Mutations in a minibinder for a cyclic nucleotide-binding domain-containing protein from Hyphomicrobiales

Target sequence: MALDDDILLLRKIATFRVLGPDALRVLAISSEKVHLRAGDVLFEEGEPADSAYIVIAGAVRMRRAIDKTLDEPTVVEEGALIGESALIVETHRPASAIAIQPCTLFKISRGVFMRMLESDVEAARSLRDMITRRLNAALDDLDTVLPRFEQKA

Starting binder sequence: MTSEEALIAAAKELIKALEDPDTPDEKIKIKRDEFADTIEEQINDESISLAEIFALEESVEAVLKYIKKNQ

Backbone model:
């Protein structure tokens, strides 16, 4: 098992792609794999969240109690990051996550993630810059999704 | 009022304006600009933390999701 394979997995995820090799190594070494069978519950809606998960193999369905009927496609598959906000802020699960086939996931705790950022000034700077860019892009999108009140022909 | 409370209030005002079909387009633009200004004021604060920047981004994304779902 290769630590190198775990590092490659992390580099595919947008959130972690901005991190340098040392930061990715810390995350890979300090995090763990979780195995689920079809039907196993990863977490319940409303549960305190202290970790994020990457789907290595399999598929997970996200469901809120209010969405009792067939949801839009809320299935997440290989390469998806579940619970990014839990790495940075104290929060609660916005939906239940249930494996719909056998899954392997990579679990990253907030504690591990924050300690890595505390010990690596460049990683912290890179992540801050990336999230700031995402925020600015979201603000630009806000202008775009409301343009029906602007110059439409 | 804390920065977080101000952001939530601005988001709620924008959403209220969008839900009322009688709201003039000009008023909706004003509420959008007020929401964006609230975020920009916090970004320009040199002491803003990573968690605060992330919370701002999540707030904008939540408003975007609401608008797209209800259009």
């Amino acid at each position: 098992m290769a630590l190198d394979d775990d590092i490659l997995l992390l580099r595919k995820i947008a959130t972690f792609r901005v991190l340098g090799p040392d930061a990715l190594r810390v995350l890979a070494i300090s995090s763990e794999k979780v195995h689920l069978r079809a039907g196993d519950v990863l977490f319940e809606e409303g549960e305190p969240a202290d970790s994020a998960y990457i789907v290595i193999a399999g598929a997970v369905r996200m469901r809120r109690a209010i969405d009792k009927t067939l949801d839009e496609p809320t299935v997440v598959e290989e390469g998806a990051l579940i619970g990014e906000s839990a790495l940075i802020v104290e929060t609660h699960r916005p939906a239940s996550a249930i494996a719909i086939q056998p899954c392997t996931l990579f679990k990253i705790s907030r504690g591990v993630f924050m300690r890595m950022l505390e010990s690596d000034v460049e990683a912290a700077r890179s992540l801050r810059d990336m999230i700031t860019r995402r925020l600015n892009a979201a603000l630009d999108d806000l202008d775009t999704v409301l343009p029906r009140f602007e110059q439409k022909a | 009022m804390t920065s977080e409370e101000a952001l939530i209030a601005a988001a709620k005002e924008l959403i209220k304006a969008l839900e009322d079909p009688d709201t003039p387009d000009e008023k909706i633009k004003i509420k959008r600009d007020e929401f964006a200004d609230t975020i920009e004021e916090q970004i320009n604060d040199e002491s803003i933390s990573l968690a605060e920047i992330f919370a701002l981004e999540e707030s904008v994304e939540a408003v975007l999701k609401y608008i797209k779902k209800n259009q």

All structures and outcomes described here are a structural model's predictions, and none has been verified by measurement.

1. Q: Binder Ile43, in helix 2, rests against the target's Leu135. Is predicted binding enhanced by the p.Ile43Met variant? A: Yes, it is modelled as enhanced, and this variant replaces the starting design as the reference. Met43 keeps the contact, and binder Leu50 now also reaches target Ile131. The flexible, unbranched methionine may fit this hydrophobic spot more easily.

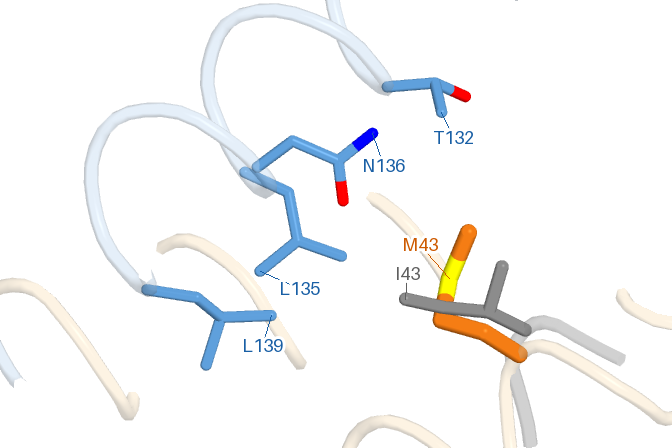
The p.Ile43Met site near target Thr132, Leu135, Asn136 and Leu139, with the old side chain gray, the new one orange and target residues blue. Each close-up shows one of several predicted models, with close polar atoms joined by dashes; the text follows the consensus of the predictions, so the two can differ.

2. Q: Binder Ile28 has no steady target contact. In helix 3, Val60 meets target Ala138 and Leu139, and Leu64 meets Ala138, Asp141, Leu142 and Val145. True or false: p.Ile28Leu, p.Val60Tyr and p.Leu64Tyr together would boost predicted affinity. A: False; predicted affinity falls sharply. Leu28 only grazes target Pro147. Both tyrosines form hydrogen bonds, to the target's Ala138 backbone and Asp141, but position 64 loses Ala138 and Leu142. Two large rings may crowd the helices apart.

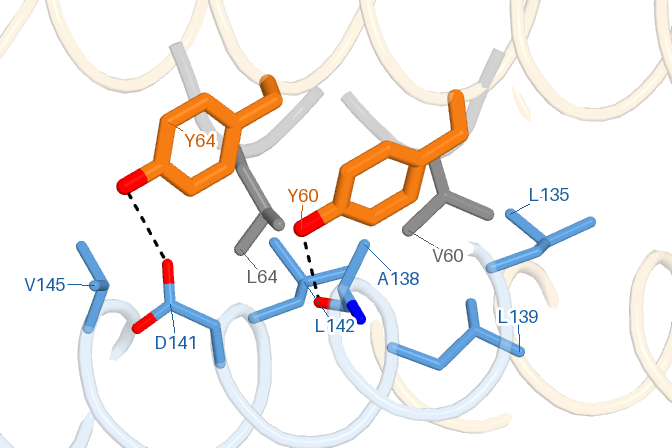
Mutations p.Val60Tyr and p.Leu64Tyr with target Leu135, Ala138, Leu139, Asp141, Leu142 and Val145.

3. Q: In binder helix 2, Arg32 lies against target Leu142, and Ile39 against Leu135 and Leu139. Is p.Arg32Ile with p.Ile39Met a predicted gain-of-affinity pair? A: No, it greatly reduces modelled affinity. Met39 keeps both partners, while Ile32 trades target Leu142 for Leu146 and Arg148. Arginine's long stem may cover Leu142 better, though neither mutation is tested alone.

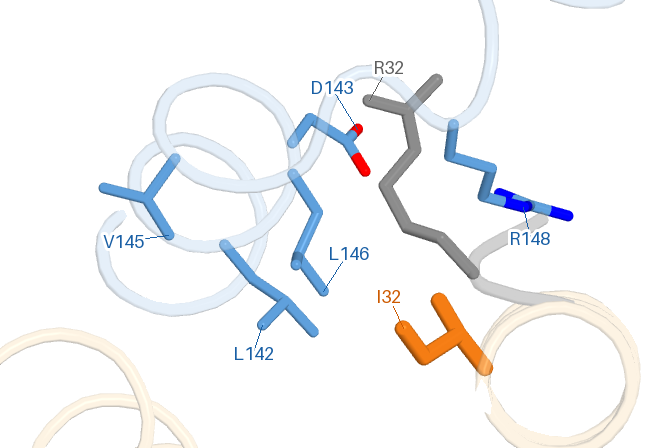
Mutation p.Arg32Ile with target Leu142, Asp143, Val145, Leu146 and Arg148.

4. Q: In binder helix 3, Leu50 contacts target Ile88, Leu127, Arg128 and Ile131; Phe54 contacts Glu84, Ser85, Ile88 and Ile131; and Leu56 contacts Leu135. In predicted binding, is the p.Leu50Tyr, p.Phe54Pro, p.Leu56Phe variant an improvement or a regression over the reference? A: A large regression, and the model cannot place the binder reliably. Proline probably disrupts the helix, and tyrosine may overfill the space around position 50.

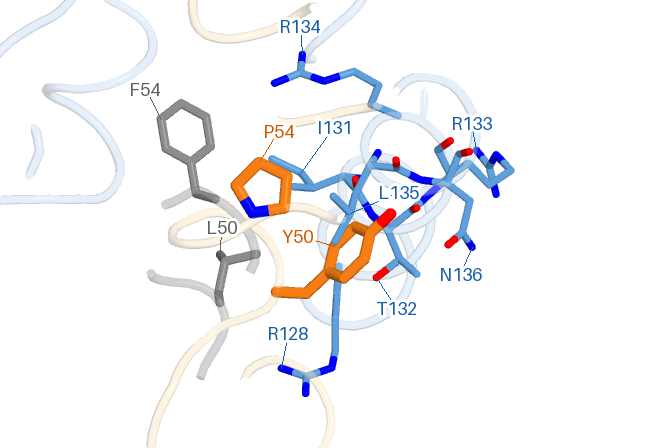
Mutations p.Leu50Tyr and p.Phe54Pro laid onto the earlier design's pose, near target Arg128 and Ile131 through Asn136.

5. Q: Binder Ser49, in the loop before helix 3, grazes target Arg128, while Val60 sits against Ala138 and Leu139. Is predicted binding enhanced by p.Ser49Phe with p.Val60Ala? A: No, it is greatly diminished in the model, which finds no trustworthy arrangement. Alanine may leave a hydrophobic gap, and losing serine may remove a cap from the start of the helix.

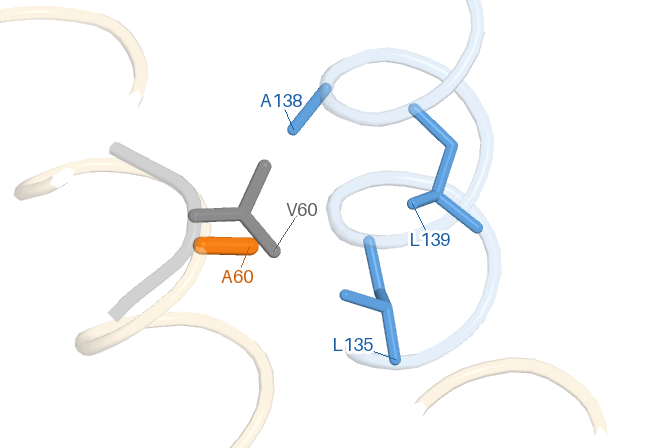
Mutation p.Val60Ala with target Leu135, Ala138 and Leu139.

6. Q: Binder Ala36, in helix 2, has no steady target contact, and Leu56 touches target Leu135. True or false: p.Ala36Asn with p.Leu56Phe would raise modelled affinity. A: False; modelled affinity drops steeply. Phe56 still touches Leu135, Asn36 only brushes target Leu139, Leu142 and Asp143, and binder Arg32 loses Leu142. A polar amide beside those leucines, or the added bulk at 56, may disturb the fit.

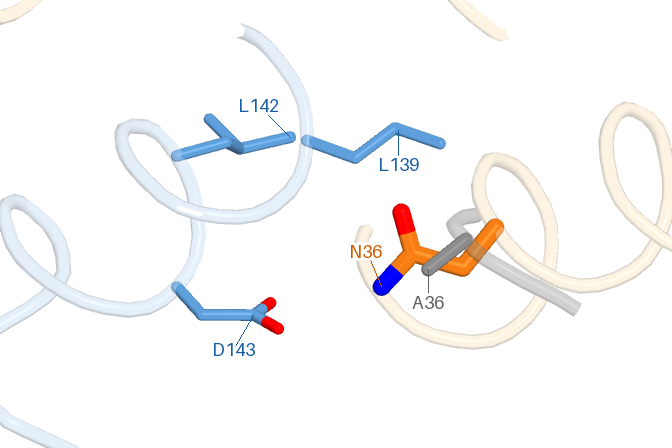
Mutation p.Ala36Asn with target Leu139, Leu142 and Asp143.

7. Q: Binder Pro21 lies in a loop without steady target contact, Met43 meets target Leu135, and Phe54 meets Glu84, Ser85, Ile88 and Ile131. Do p.Pro21Ser, p.Met43Asn and p.Phe54Tyr make a predicted gain-of-affinity set? A: No, they reduce predicted affinity. Ser21 adds no steady contact, and Tyr54 hydrogen-bonds to target Glu84 and the Ser85 backbone. However, Asn43 hardly reaches Leu135, and binder Ile39 loses it. Uncovering that leucine may outweigh the new bonds.

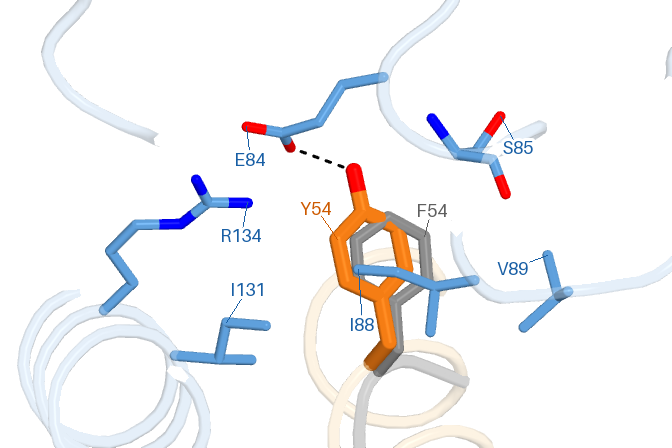
Mutation p.Phe54Tyr with target Glu84, Ser85, Ile88, Val89, Ile131 and Arg134.

8. Q: Binder Glu58, in helix 3, just brushes target Ser85. For modelled binding, is p.Glu58Ile an improvement or a regression? A: Neither; it performs on par, and the reference stands. Ile58 only skims target Ser85 and Val89, so it probably buries too little surface to matter.

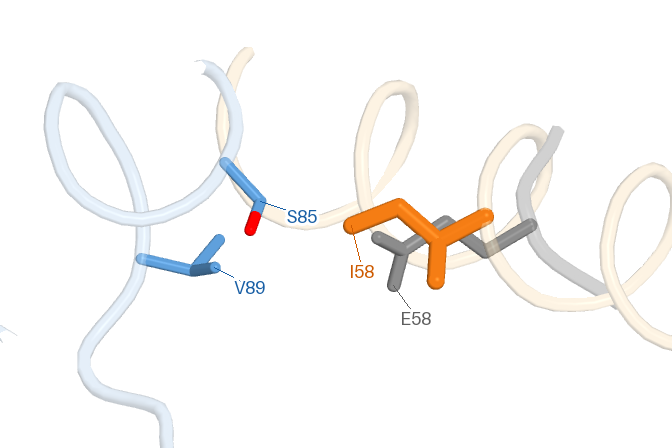
Mutation p.Glu58Ile with target Ser85 and Val89.

9. Q: Binder Leu64 touches target Ala138, Asp141, Leu142 and Val145. Is predicted binding enhanced by the p.Leu64Met variant? A: No, it is essentially unaltered in the model, and Leu64 stays. Met64 keeps Asp141 and Leu142 but loses the other two, while binder Leu18 picks up target Val145 and Phe149. Methionine seems a fair substitute of similar size.

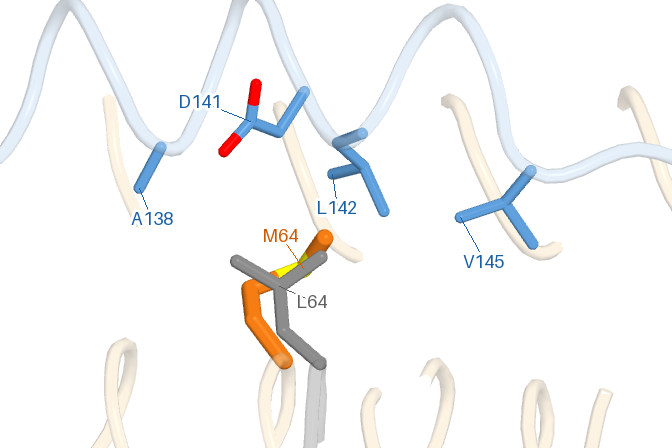
Mutation p.Leu64Met with target Ala138, Asp141, Leu142 and Val145.

10. Q: Near opposite ends of binder helix 3, Leu50 nestles among target Ile88, Leu127, Arg128 and Ile131, and Leu64 among Ala138, Asp141, Leu142 and Val145. True or false: p.Leu50Glu with p.Leu64Pro would boost predicted affinity. A: False; predicted affinity plunges, and the binder's placement becomes uncertain. A charge in a largely hydrophobic pocket and a proline within a helix could each be responsible.

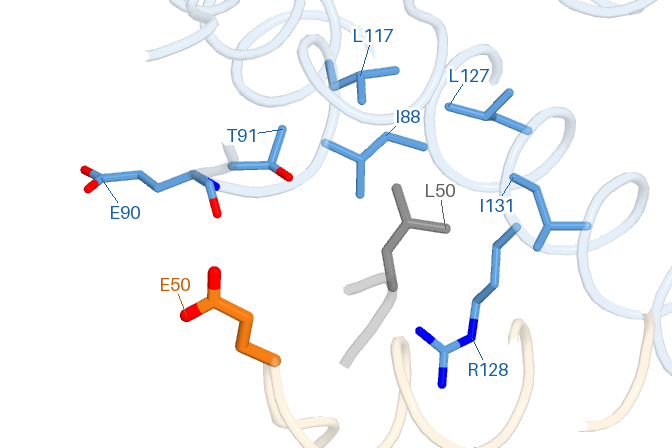
Mutation p.Leu50Glu laid onto the earlier design's pose, near target Ile88, Leu117, Leu127, Arg128 and Ile131.

11. Q: Binder Glu57, midway along helix 3, forms a salt bridge with target Arg134 and touches Leu135. Is p.Glu57Arg a predicted gain-of-affinity substitution? A: No, it reduces modelled affinity. Arg57 pairs with target Glu84 instead, but brings a positive charge close to Arg134. The new bridge apparently does not repay the lost one and the added repulsion.

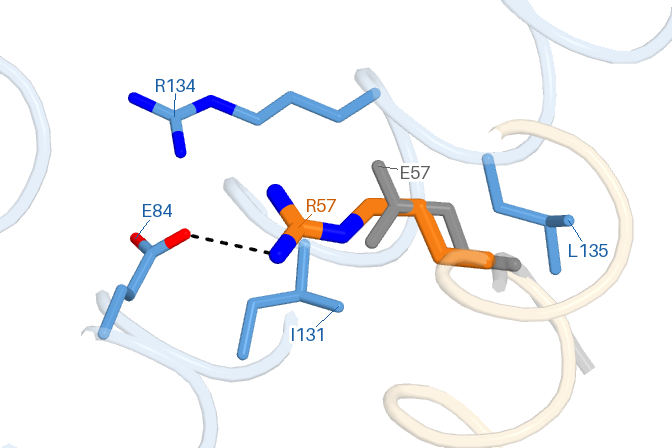
Mutation p.Glu57Arg with target Glu84, Ile131, Arg134 and Leu135.

12. Q: Binder Lys29, in helix 2, has no steady target contact, and Val60 meets target Ala138 and Leu139. In predicted binding, is p.Lys29Tyr with p.Val60Leu an improvement or a regression? A: An improvement, and it becomes the reference. Tyr29 lies against target Pro147, Leu60 extends to Leu142, and binder Leu18 and Glu19 gain contact with Phe149. A ring against proline and a slightly longer aliphatic side chain could both help; their shares are unknown.

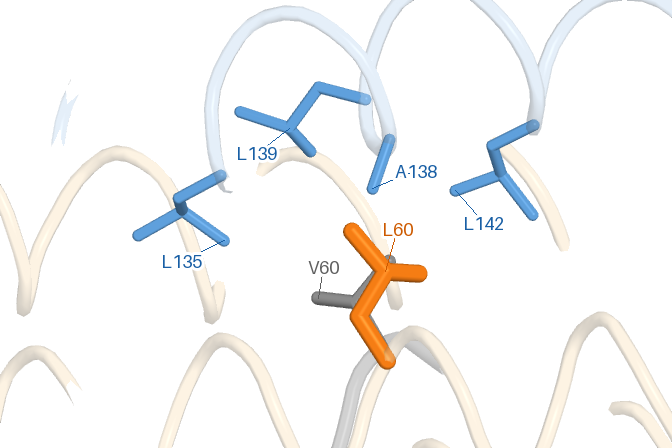
Mutation p.Val60Leu with target Leu135, Ala138, Leu139 and Leu142.

13. Q: In the new reference, binder Leu64 contacts target Ala138, Asp141 and Leu142. Is modelled binding enhanced by p.Leu64Ile? A: No, it is predicted to diminish. Ile64 keeps only Leu142, and binder Leu18, Glu19 and Tyr66 lose target Phe149. Branching next to the backbone probably denies isoleucine the reach that leucine and methionine have toward Asp141.

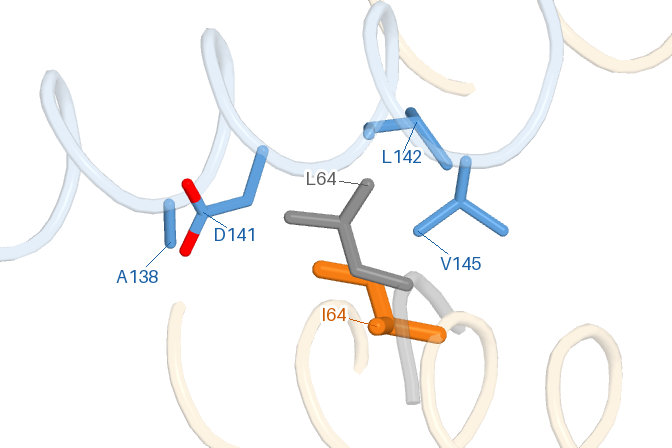
Mutation p.Leu64Ile with target Ala138, Asp141, Leu142 and Val145.

14. Q: Binder Glu19, in helix 1, touches target Phe149; Leu60 touches Ala138, Leu139 and Leu142; and Leu64 touches Ala138, Asp141 and Leu142. True or false: p.Glu19Arg, p.Leu60Phe and p.Leu64Ile together would boost predicted affinity. A: False; predicted affinity goes far down. Arg19 has no steady partner, Phe60 adds target Leu135, and Ile64 again keeps only Leu142. The drop exceeds that of p.Leu64Ile alone, so Arg19 or an oversized ring at 60 likely costs something too.

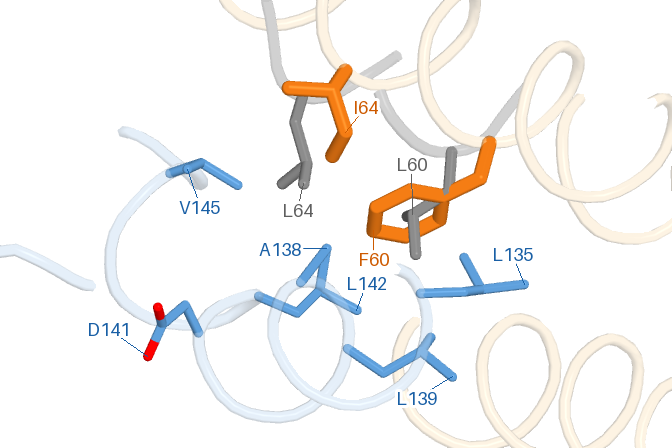
Mutations p.Leu60Phe and p.Leu64Ile with target Leu135, Ala138, Leu139, Asp141, Leu142 and Val145.

15. Q: Binder Leu18 contacts target Val145, Pro147 and Phe149, Asp25 contacts Pro147, and Ala51 grazes Ile88 and Val89. Are p.Leu18Asn, p.Asp25Asn and p.Ala51Val a predicted gain-of-affinity combination? A: No, modelled affinity is about unchanged, and they are not kept. Asn18 makes only faint contact, as does Val51, while Asn25 and the nearby binder backbone hydrogen-bond to target Arg148. Polar contacts may offset lost packing at the target's tail.

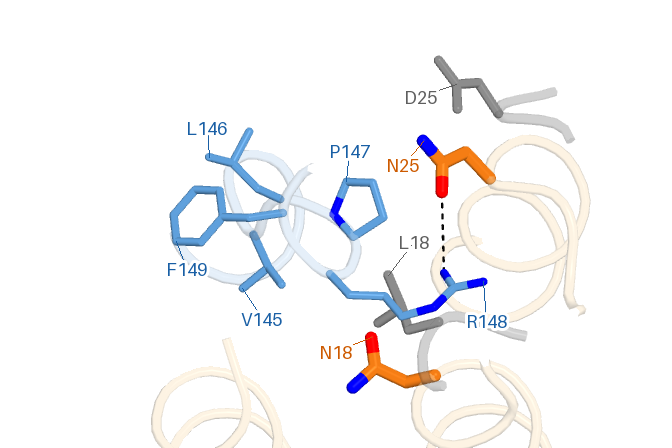
Mutations p.Leu18Asn and p.Asp25Asn with target Val145 through Phe149.

16. Q: The backbone of binder loop residue Ile48 hydrogen-bonds to target Arg128. Terminal Gln71 bonds to the target backbone at Leu146 and Arg148, and touches Leu146 and Phe149. For predicted binding, is p.Ile48Thr with p.Gln71Glu an improvement or a regression? A: A regression. Thr48 preserves the backbone bond, but Glu71 merely brushes target Val145. Glutamate lacks glutamine's side-chain hydrogen-bond donor, which may explain the loss, though threonine could contribute.

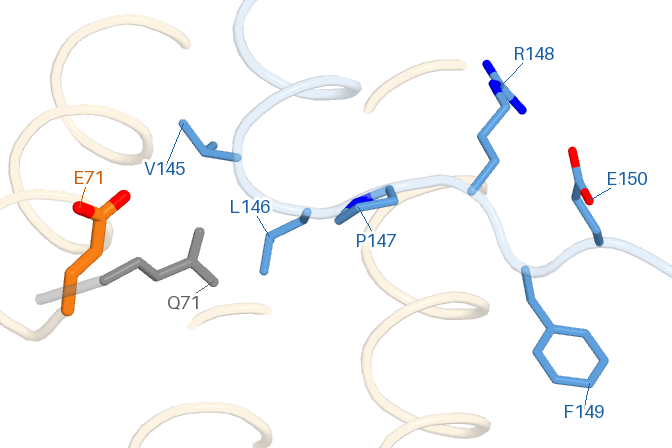
Mutation p.Gln71Glu with target Val145 through Glu150.

17. Q: Binder Asp25 touches target Pro147, Leu56 touches Leu135, and Glu57 touches Leu135 while bridging to Arg134. Is predicted binding enhanced by p.Asp25Asn, p.Leu56Met and p.Glu57Asp together? A: No, it is greatly diminished in the model. Asn25 only skims target Phe149 and Glu150, and Met56 keeps Leu135. Asp57 retains the salt bridge but loses Leu135 and sits near the like-charged target Glu84. Glutamate's extra length may matter, though the three effects are not separated.

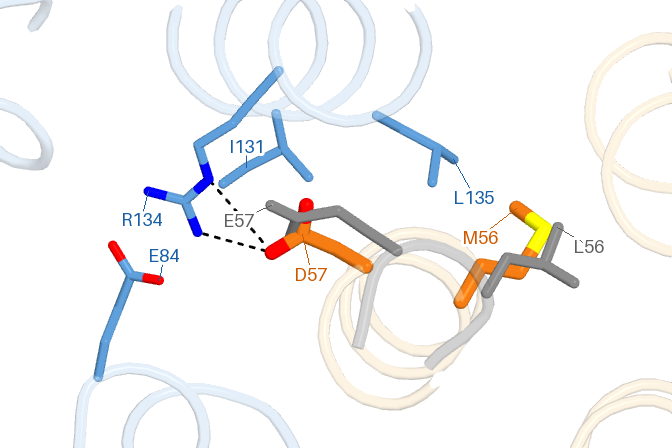
Mutations p.Glu57Asp and p.Leu56Met with target Glu84, Ile131, Arg134 and Leu135.

18. Q: In binder helix 3, Ala51 grazes target Ile88 and Val89, Ile53 meets Arg128 and Ile131, and Phe54 meets Glu84, Ser85, Ile88 and Ile131. True or false: p.Ala51Ile, p.Ile53Leu and p.Phe54Lys together would boost predicted affinity. A: True, predicted affinity goes up, and this becomes the reference. Ile51 remains peripheral, while Leu53 adds target Leu135. Lys54 bridges to target Glu84 and lies along Ser85, Ile88 and Val89, although it comes near the positive Arg134. The bridge and the extra cover on Leu135 are plausible causes, but neither is isolated.

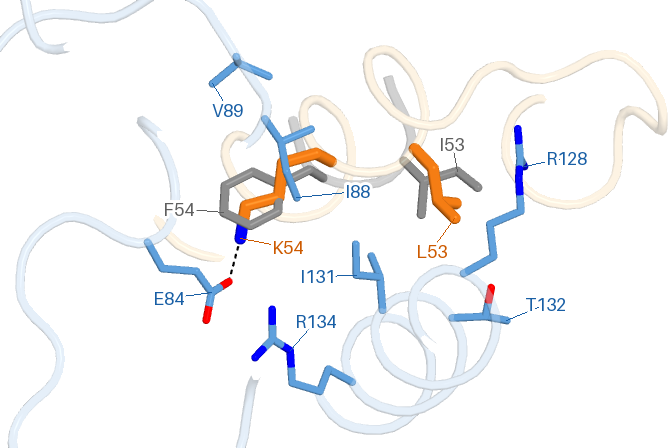
Mutations p.Phe54Lys and p.Ile53Leu with target Glu84, Ile88, Val89, Arg128, Ile131, Thr132 and Arg134.

The best design overall is variant 18, which carries p.Lys29Tyr, p.Ile43Met, p.Ala51Ile, p.Ile53Leu, p.Phe54Lys and p.Val60Leu. It is predicted to bind far better than the starting design, with a confidently modelled interface.

Final binder sequence: MTSEEALIAAAKELIKALEDPDTPDEKIYIKRDEFADTIEEQMNDESISLIELKALEESLEAVLKYIKKNQ

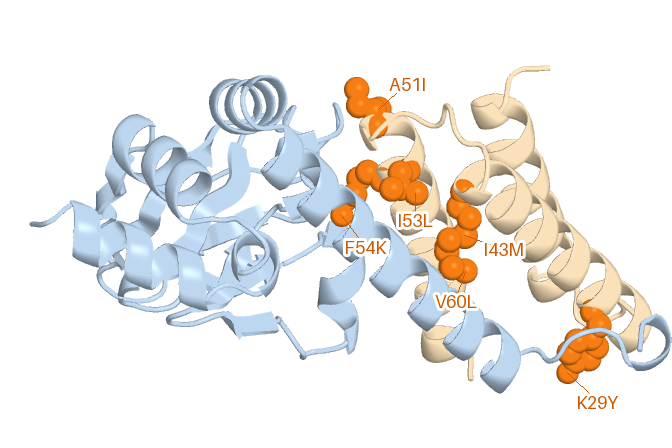
The whole final complex, with the target pale blue, the binder pale orange and side chains that differ from the start as orange spheres.

The predictions favor a binder that covers the target's hydrophobic strip of Ile131, Leu135, Ala138, Leu139 and Leu142 with medium-sized nonpolar side chains. Binder Met43 and leucines at 53, 56, 60 and 64 do much of this, supported by Arg32, Phe35 and Ile39. At one end, binder Leu50 sits among target Ile88, Leu127 and Arg128, and the Ile48 backbone bonds to Arg128. At the other, binder Tyr29 meets target Pro147.

Along the edge, the model favors complementary charges on long side chains: binder Glu57 with target Arg134, Lys54 with Glu84, and Lys68 with Asp141. Methionine at binder position 64 and isoleucine at 58 are tolerated without predicted gain.

The clearest changes to avoid are arginine at binder position 57 and isoleucine at 64, since each lowers predicted affinity on its own. Combined mutations also argue, less directly, against proline in helix 3, aromatic rings at 56 or 60, alanine at 60, polar residues at 36, 43 or 50, and replacing Arg32 or Gln71.